Target, a globin domain-containing protein from Bacteroidota: MTNEQIQLVKQSWGKVATIDPLVVGELFYNRLFEIAPAVKPMFRNPMPEQSRKLLSMLAYVIGKLDKLDDIIDEVSKLAVRHVQYGVKEEHYGVVAVALLWTLEQGLGDNWTPSVKDAWIACYTILSGAMIQAVNQSEKAA

Starting design, a 77-residue minibinder: MSRIEREYRRAFFKGLMKVDFESFDDMKFMYKGFASMGGDSPRHLRILEKALDKLDKAKTPDELKSILTDFIKEVEQ

This is the structural model for those sequences.
Amino acid sequence: MTNEQIQLVKQSWGKVATIDPLVVGELFYNRLFEIAPAVKPMFRNPMPEQSRKLLSMLAYVIGKLDKLDDIIDEVSKLAVRHVQYGVKEEHYGVVAVALLWTLEQGLGDNWTPSVKDAWIACYTILSGAMIQAVNQSEKAA
Amino acid sequence: MSRIEREYRRAFFKGLMKVDFESFDDMKFMYKGFASMGGDSPRHLRILEKALDKLDKAKTPDELKSILTDFIKEVEQ
């Protein structure tokens, strides 16, 4: 990611979060379950609590994009801890679709090609690191 | 920060304290995320940095909750 892309992600996230942070989570999970109903049982918390987890995670990750190596290490450990949920590599793809759709809804005309490309770059790096960490952890076992 | 935004943050935190986390490390990660949902003034960022350090060193759920409670009070002063 370039420094410009990091700033685009941070700025667009700040705009989405000012509406109502729990609405972002509701949009995301409703879309995710519409696209991939089979993943719904993997989420044990009620929808408001699940949304709070998502927003807390996104806020931390986005806030640390200027220290990318540090945040990659932290999210990789998180991903390894969640293997017991049955999370599969294909799930990262459906999550990307739900997340990008949610951002588009929240940003409207501010959802530009450059903002979209910045979010894709961000998610690709982070999900790639998480997938690699899970695969390495499974081989070592 | 407005009075409404402070009330929203406290309500969000109260709800977050009820969330079922898989592990203490997941709870810690998400509580660091909550602390990061704030302003970016130099004063705010210094308070945040101290809170993140305390959260990293915490060993119990009660410590995490206490650290975030103190953090909210300090940033709202």

The site is mostly helical. It takes in the target's Thr18 to Pro21, a stretch from Glu49 to Tyr60, and another from Glu74 to Tyr85, mixing charged side chains with nonpolar ones. All structures and binding effects here are inferred by computation, and none is measured.

Each mutant is made from the best design so far, the incumbent, and compared with it. Replacements are always in the binder. The first incumbent is the starting design, which has no reliably modelled position on the target.

## Mutant 1

Problem. F12W enlarges an aromatic residue in helix 1, whose contacts are unknown. Claim: this mutant is predicted to bind better than the incumbent. Agree or disagree?

Solution. Disagree; it is predicted to bind worse. Its placement is also uncertain, so no contact explains the loss.

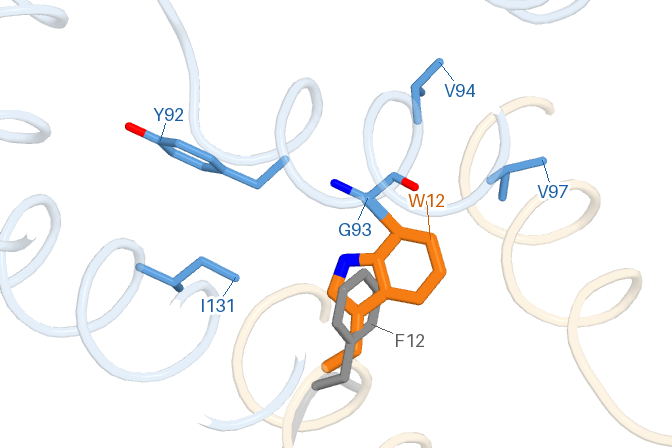
F12W, with the old binder laid onto the new pose near target Tyr92, Val94 and Ile131; old side chains are gray, new ones orange and target residues blue. The close-ups each come from a single predicted structure, whose polar contacts are dashed; the description keeps to bonds found in a majority of the models.

## Mutant 2

Problem. F12Y and K18R alter helix 1, and F34L alters helix 2, all at positions without known partners. How would they change modelled engagement with the target?

Solution. They weaken predicted engagement. No dependable pose emerges, and the added hydroxyl, the new guanidinium group and the lost ring cannot be judged separately.

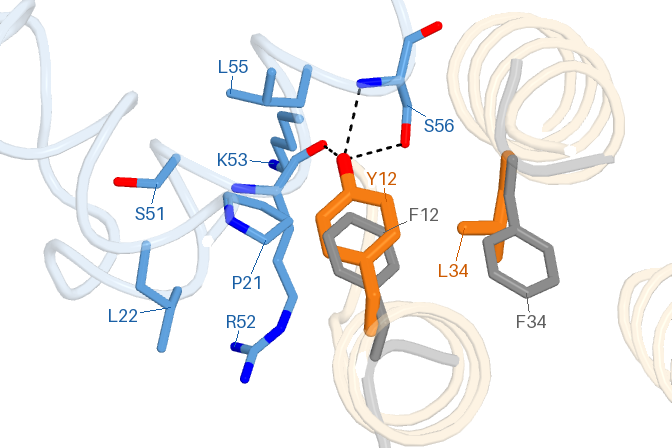
F12Y and F34L, with target Pro21, Arg52, Leu55 and Ser56.

## Mutant 3

Problem. D20L exchanges a loop carboxylate, with no established contacts, for a nonpolar branch. What happens to predicted binding?

Solution. It likely goes down. The loop may prefer a polar residue here, though the complex remains too uncertain to show why.

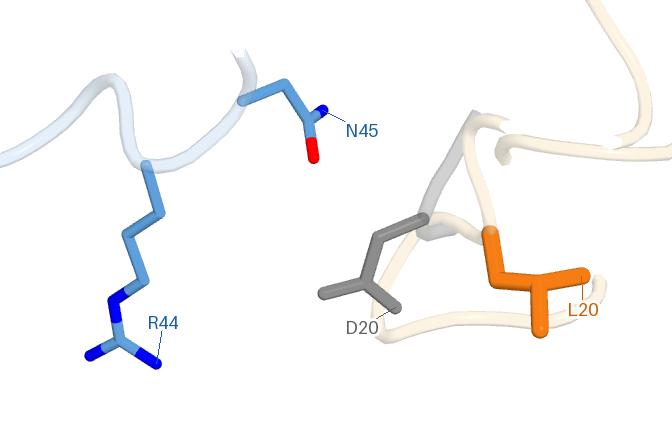
D20L, with target Arg44 and Asn45.

## Mutant 4

Problem. F29L removes a ring from helix 2, whose place on the target is unresolved. Explain whether the mutant gains or loses predicted affinity.

Solution. It loses predicted affinity. Leucine offers less nonpolar surface than phenylalanine, a possible cause that no trustworthy pose confirms.

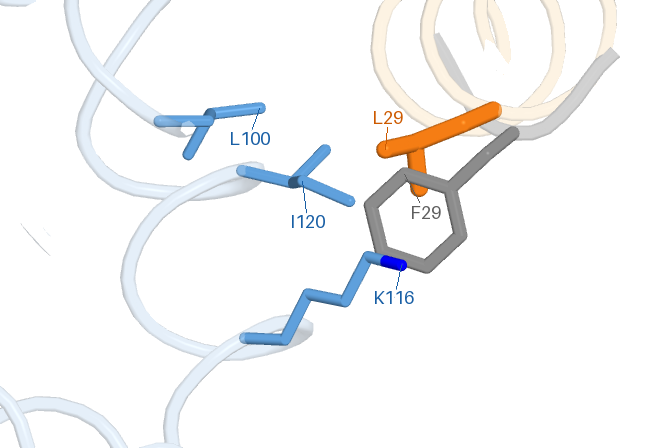
F29L, with the old binder laid onto the new pose near target Leu100, Lys116 and Ile120.

## Mutant 5

Problem. Suppose D20E were present, lengthening the loop aspartate whose partners are still unknown. Would the design be modelled as a poorer binder?

Solution. No, it is predicted to be about as good as before, and it still lacks a clear pose. Keeping the charge may be enough here. The incumbent stays.

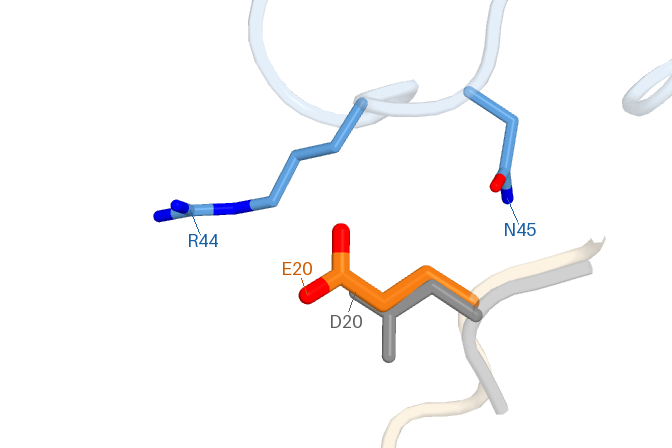
D20E, with target Arg44 and Asn45.

## Mutant 6

Problem. D26E lengthens an acidic side chain in helix 2 that has no assigned contacts. Is the mutant expected to keep, gain or lose binding?

Solution. It is expected to gain binding, and it becomes the incumbent. The complex now has a credible pose, in which Glu26 lies against the target's Lys53 and forms a salt bridge with it. The extra methylene plausibly brings the carboxylate within reach of the lysine.

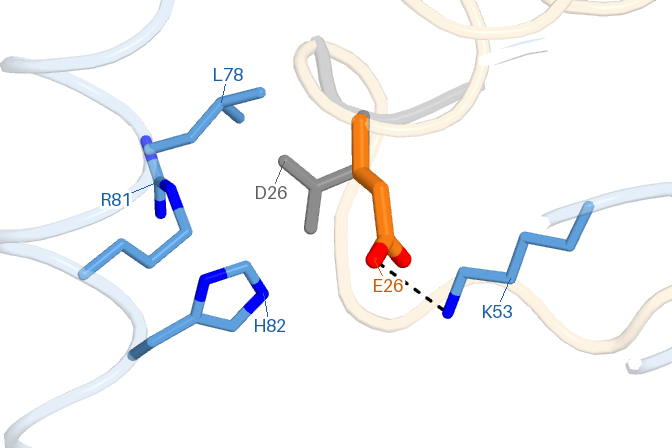
D26E, with target Lys53, Leu78, Arg81 and His82.

## Mutant 7

Problem. Consider Y8H, L16R and F34L together. In the incumbent, Tyr8 rests on the target's Pro21, Leu16 lies against Arg52, and Phe34 grazes Ser56. Claim: the mutant is a better predicted binder. Agree or disagree?

Solution. Disagree; it is predicted to bind far worse, and its pose becomes unreliable. Arg16 could repel the target's Arg52, and histidine may cover Pro21 less well, but no replacement is isolated.

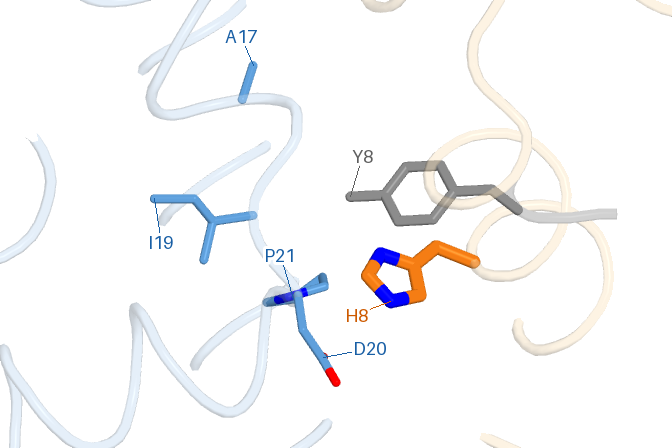
Y8H, laid onto the earlier design's pose, with target Ile19, Asp20 and Pro21.

## Mutant 8

Problem. Gly33, in helix 2, lightly brushes the target's Ser56, Ala59 and Tyr60. How would G33S change modelled engagement?

Solution. It greatly weakens predicted engagement, leaving no convincing placement. Glycine probably lets the two helices approach so closely that even serine has no room. A position with few contacts can still be tightly constrained.

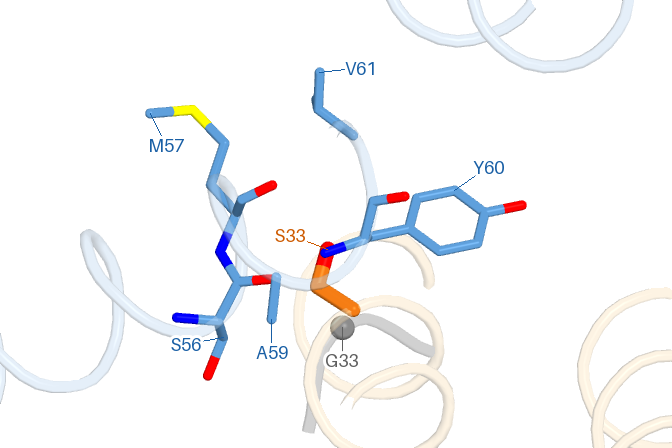
G33S, laid onto the earlier design's pose, with target Ser56, Ala59 and Tyr60.

## Mutant 9

Problem. Phe12 sits against the target's Pro21, Arg52 and Leu55. Loop residue Glu22 leans on Tyr85, with a backbone hydrogen bond. Lys32, in helix 2, contacts and hydrogen-bonds to Tyr60 and forms a salt bridge with Glu74. What happens to predicted binding with F12S, E22M and K32H?

Solution. It likely falls sharply, and the model no longer settles on a pose. Serine cannot fill the space of a ring, and histidine is shorter than lysine and mostly neutral. Either could contribute, as could Met22.

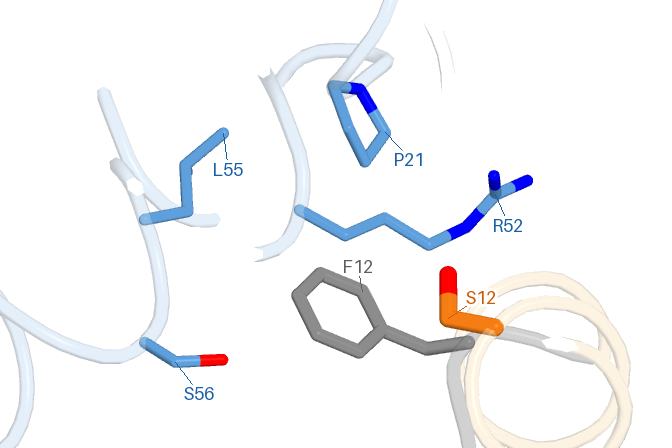
F12S, laid onto the earlier design's pose, with target Pro21, Arg52 and Leu55.

## Mutant 10

Problem. In the loop, Val19 touches the target's Glu49, while Phe21 rests on Lys53 and makes a backbone hydrogen bond with Arg44. Glu26 pairs with Lys53. Explain whether V19T, F21Y and E26T together gain or lose predicted affinity.

Solution. They lose a great deal of predicted affinity, along with any clear pose. Threonine cannot keep the salt bridge at position 26, a reasonable suspect, although the two loop replacements may also cost something.

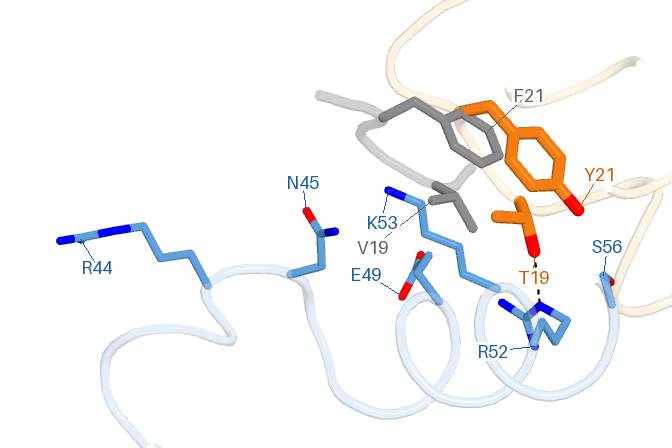
V19T and F21Y, with target Arg44, Glu49, Arg52 and Lys53.

## Mutant 11

Problem. The binder's Leu52, in helix 3, only just reaches the target's Tyr60 and Lys64. Suppose L52T were present. Would this be a poorer predicted binder?

Solution. Yes, it is modelled as a poorer one, with uncertain placement. Such faint contacts hardly explain the loss. Threonine, polar and less suited to helices, may disturb the binder's own fold.

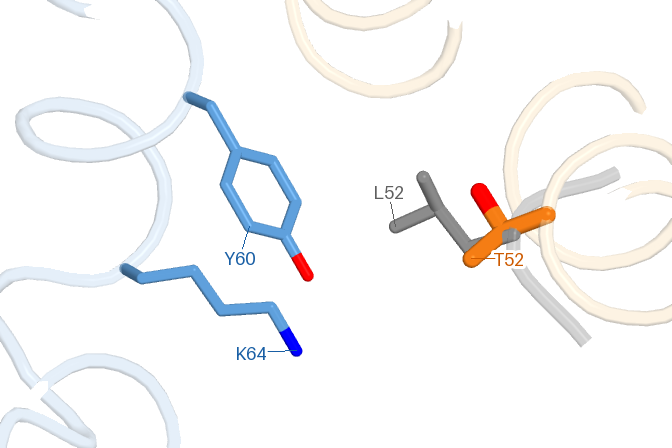
L52T, with target Tyr60 and Lys64.

## Mutant 12

Problem. F12P replaces the ring against the target's Pro21, Arg52 and Leu55, E26K replaces the partner of Lys53, and L52Y enlarges a residue that skims Tyr60 and Lys64. Is binding expected to be kept, gained or lost?

Solution. A large loss is expected, and no reliable complex remains. Proline tends to break helices, and Lys26 would set a positive charge beside the target's Lys53. The share of each replacement is unknown.

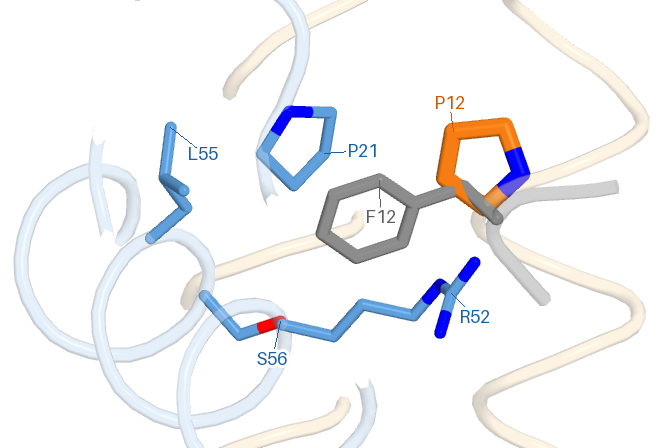
F12P, laid onto the earlier design's pose, with target Pro21, Arg52 and Leu55.

## Mutant 13

Problem. V19D puts a carboxylate in the loop, where valine lies against the target's Glu49. Claim: this mutant is predicted to bind better than the incumbent. Agree or disagree?

Solution. Agree; it is predicted to bind far better and becomes the incumbent. Asp19 still touches Glu49, but it also forms a salt bridge with the target's Arg52, which apparently outweighs the nearby like charge.

The wider interface shifts too. The binder's Glu5 now meets Thr18, and its Tyr8 adds contacts with the target's Ile19 and Asp20. Meanwhile, binder residues Leu16 and Ser23 ease away from Arg52 and Arg81, respectively, and the binder's Asp20 gives up a backbone hydrogen bond with Asn45.

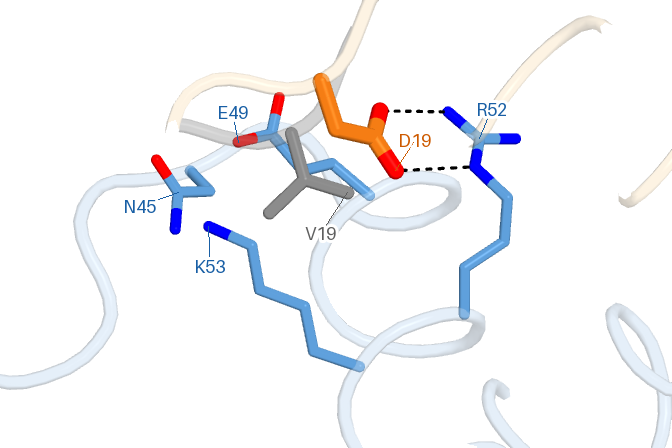
V19D, with target Asn45, Glu49, Arg52 and Lys53.

## Mutant 14

Problem. Met30, in helix 2, lies across the target's Lys53, Ser56 and Met57. How would M30Y change modelled engagement?

Solution. It leaves predicted engagement about unchanged, so the incumbent stays. Tyr30 keeps Lys53 and Ser56 but loses Met57. Its broad ring may make up for the reach of the flexible methionine.

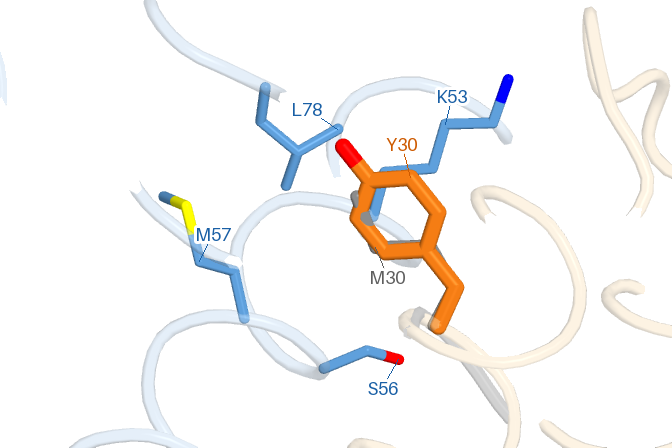
M30Y, with target Lys53, Ser56, Met57 and Leu78.

## Mutant 15

Problem. Loop residue Ser23 makes only glancing contact with the target's Arg81. What happens to predicted binding with S23L?

Solution. It likely drops steeply, and the pose is no longer credible. The old contact explains little, but a bulky nonpolar group may crowd this charged region or reshape the loop.

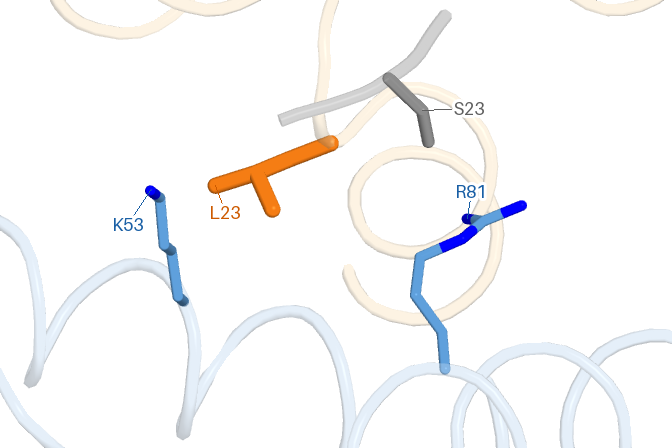
S23L, laid onto the earlier design's pose, with target Lys53 and Arg81.

## Mutant 16

Problem. Phe12 contacts the target's Pro21, Arg52 and Leu55; Asp19 pairs with Arg52 beside Glu49; and Met30 covers Lys53, Ser56 and Met57. Explain whether F12Y, D19P and M30I together gain or lose predicted affinity.

Solution. They lose predicted affinity by a wide margin. Tyr12 hydrogen-bonds to Ser56 and the backbone of Arg52 but leaves Leu55. Pro19 touches Asn45, Glu49 and Lys53 without a salt bridge, and Ile30 loses Ser56.

The binder's Tyr8 trades its packing on the target's Ile19 and Asp20 for a hydrogen bond to that aspartate, Glu5 leaves Thr18, and Leu16 settles against Arg52 and Lys53. Much of what V19D brought is undone, which suggests a cause without isolating it. New hydrogen bonds do not guarantee a better design.

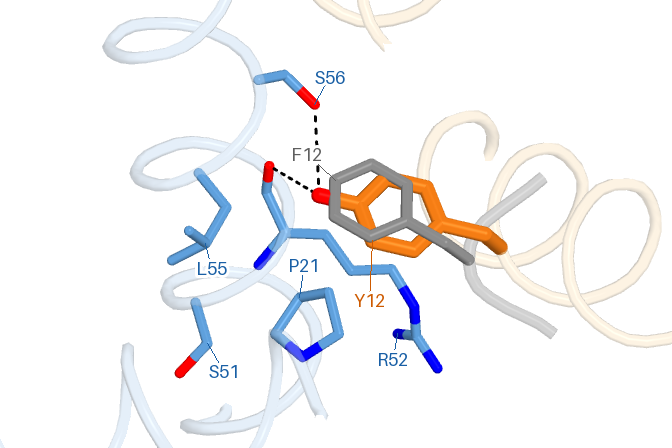
F12Y, with target Pro21, Arg52, Leu55 and Ser56.

## Mutant 17

Problem. The binder's Asp20 now makes backbone hydrogen bonds with the target's Glu49 and Lys53. Suppose D20E were present in this incumbent. Would predicted binding be poorer?

Solution. No, it is computed to be about as good as before, and the incumbent stays. Glu20 keeps both bonds, presumably because backbone interactions depend little on side-chain length.

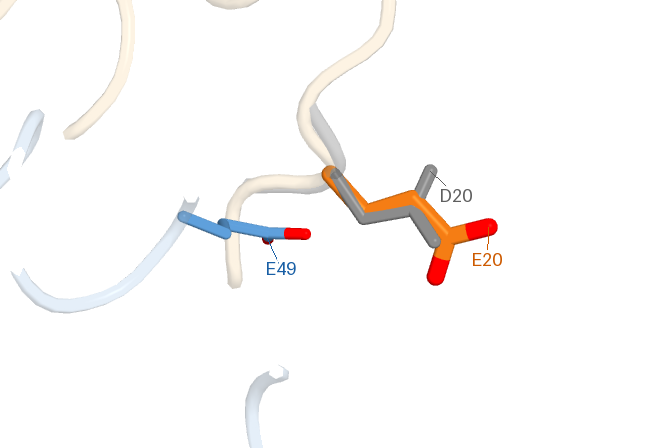
D20E, with target Glu49.

## Mutant 18

Problem. Gly15, in helix 1, makes slight contact with the target's Arg52. Is G15W expected to keep, gain or lose binding?

Solution. It is expected to lose much of its binding, with no dependable pose. Tryptophan can stack on arginine, but here it probably lacks room and may displace the partner of the binder's Asp19.

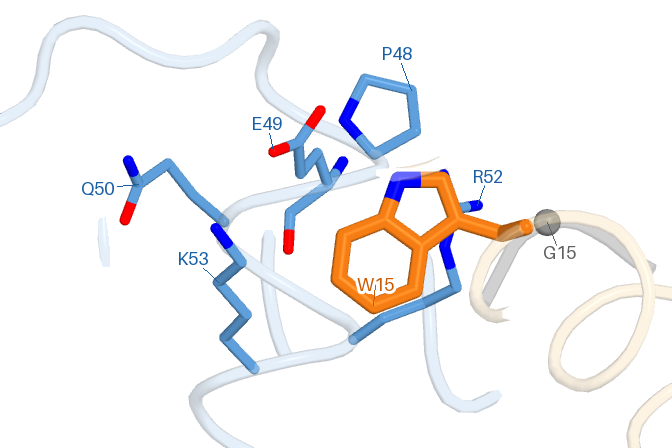
G15W, laid onto the earlier design's pose, with target Glu49, Arg52 and Lys53.

## Mutant 19

Problem. Consider E26D, M30Y and I72L. In this incumbent, Glu26 rests on the target's Leu78 and no longer pairs with Lys53. Met30 touches Lys53, Ser56 and Met57, while Ile72, in helix 4, has no consistent target contact. Claim: the mutant is a better predicted binder. Agree or disagree?

Solution. Agree; it is predicted to bind better and becomes the incumbent. Asp26 forms a salt bridge with the target's Arg81 and a hydrogen bond with His82. Tyr30 contacts Lys53 and Ser56, and Leu72 has no regular partner.

M30Y alone was about neutral, so Asp26 is a plausible contributor, although it is not tested separately here. Aspartate was the starting residue, which suggests that the preferred length at this position depends on the rest of the interface.

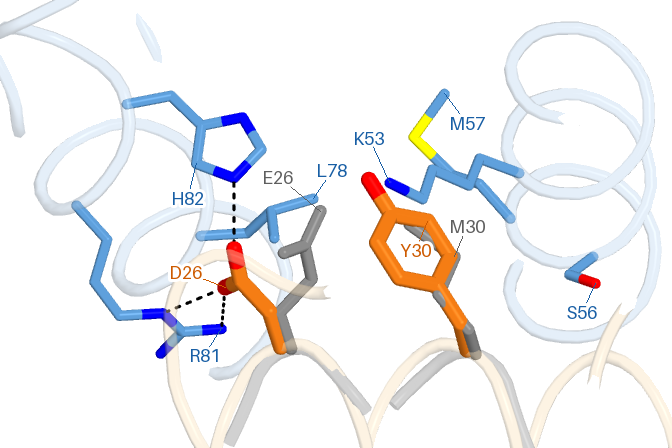
M30Y and E26D, with target Lys53, Ser56, Arg81 and His82.

## What the target wants

The best design overall is mutant 19, which differs from the start by V19D, M30Y and I72L. Its modelled interface is confident, and it is predicted to bind far better than the starting design.

Final sequence: MSRIEREYRRAFFKGLMKDDFESFDDMKFYYKGFASMGGDSPRHLRILEKALDKLDKAKTPDELKSILTDFLKEVEQ

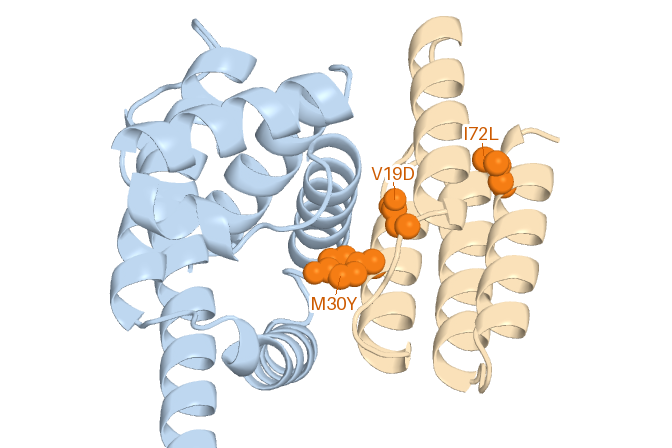
The final complex, with the target pale blue, the binder pale orange and side chains that differ from the start as orange spheres.

The predictions favor acidic binder residues facing the target's basic ones: Asp19 for Arg52, the largest single gain, and a carboxylate at position 26, finally paired with Arg81 and His82. Other polar links join the binder's Lys32 to Tyr60 and Glu74, and its Glu22 to Tyr85. Position 20 works through backbone bonds and accepts either acid.

They also favor keeping the binder's aromatic rings. Tyr8 covers the target's Ile19 to Pro21; Phe12 meets Pro21, Arg52 and Leu55; Phe21 rests on Lys53; and Phe29 spans Met57, Tyr60, Glu74, Val75 and Leu78. Position 30 accepts methionine or tyrosine.

The predictions argue against enlarging the binder's Gly15, Ser23 or Gly33, and against putting threonine in place of its Leu52. With less certainty, since these were tried in combinations, they also discourage proline in helix 1 and positive charges facing the target's Arg52 or Lys53.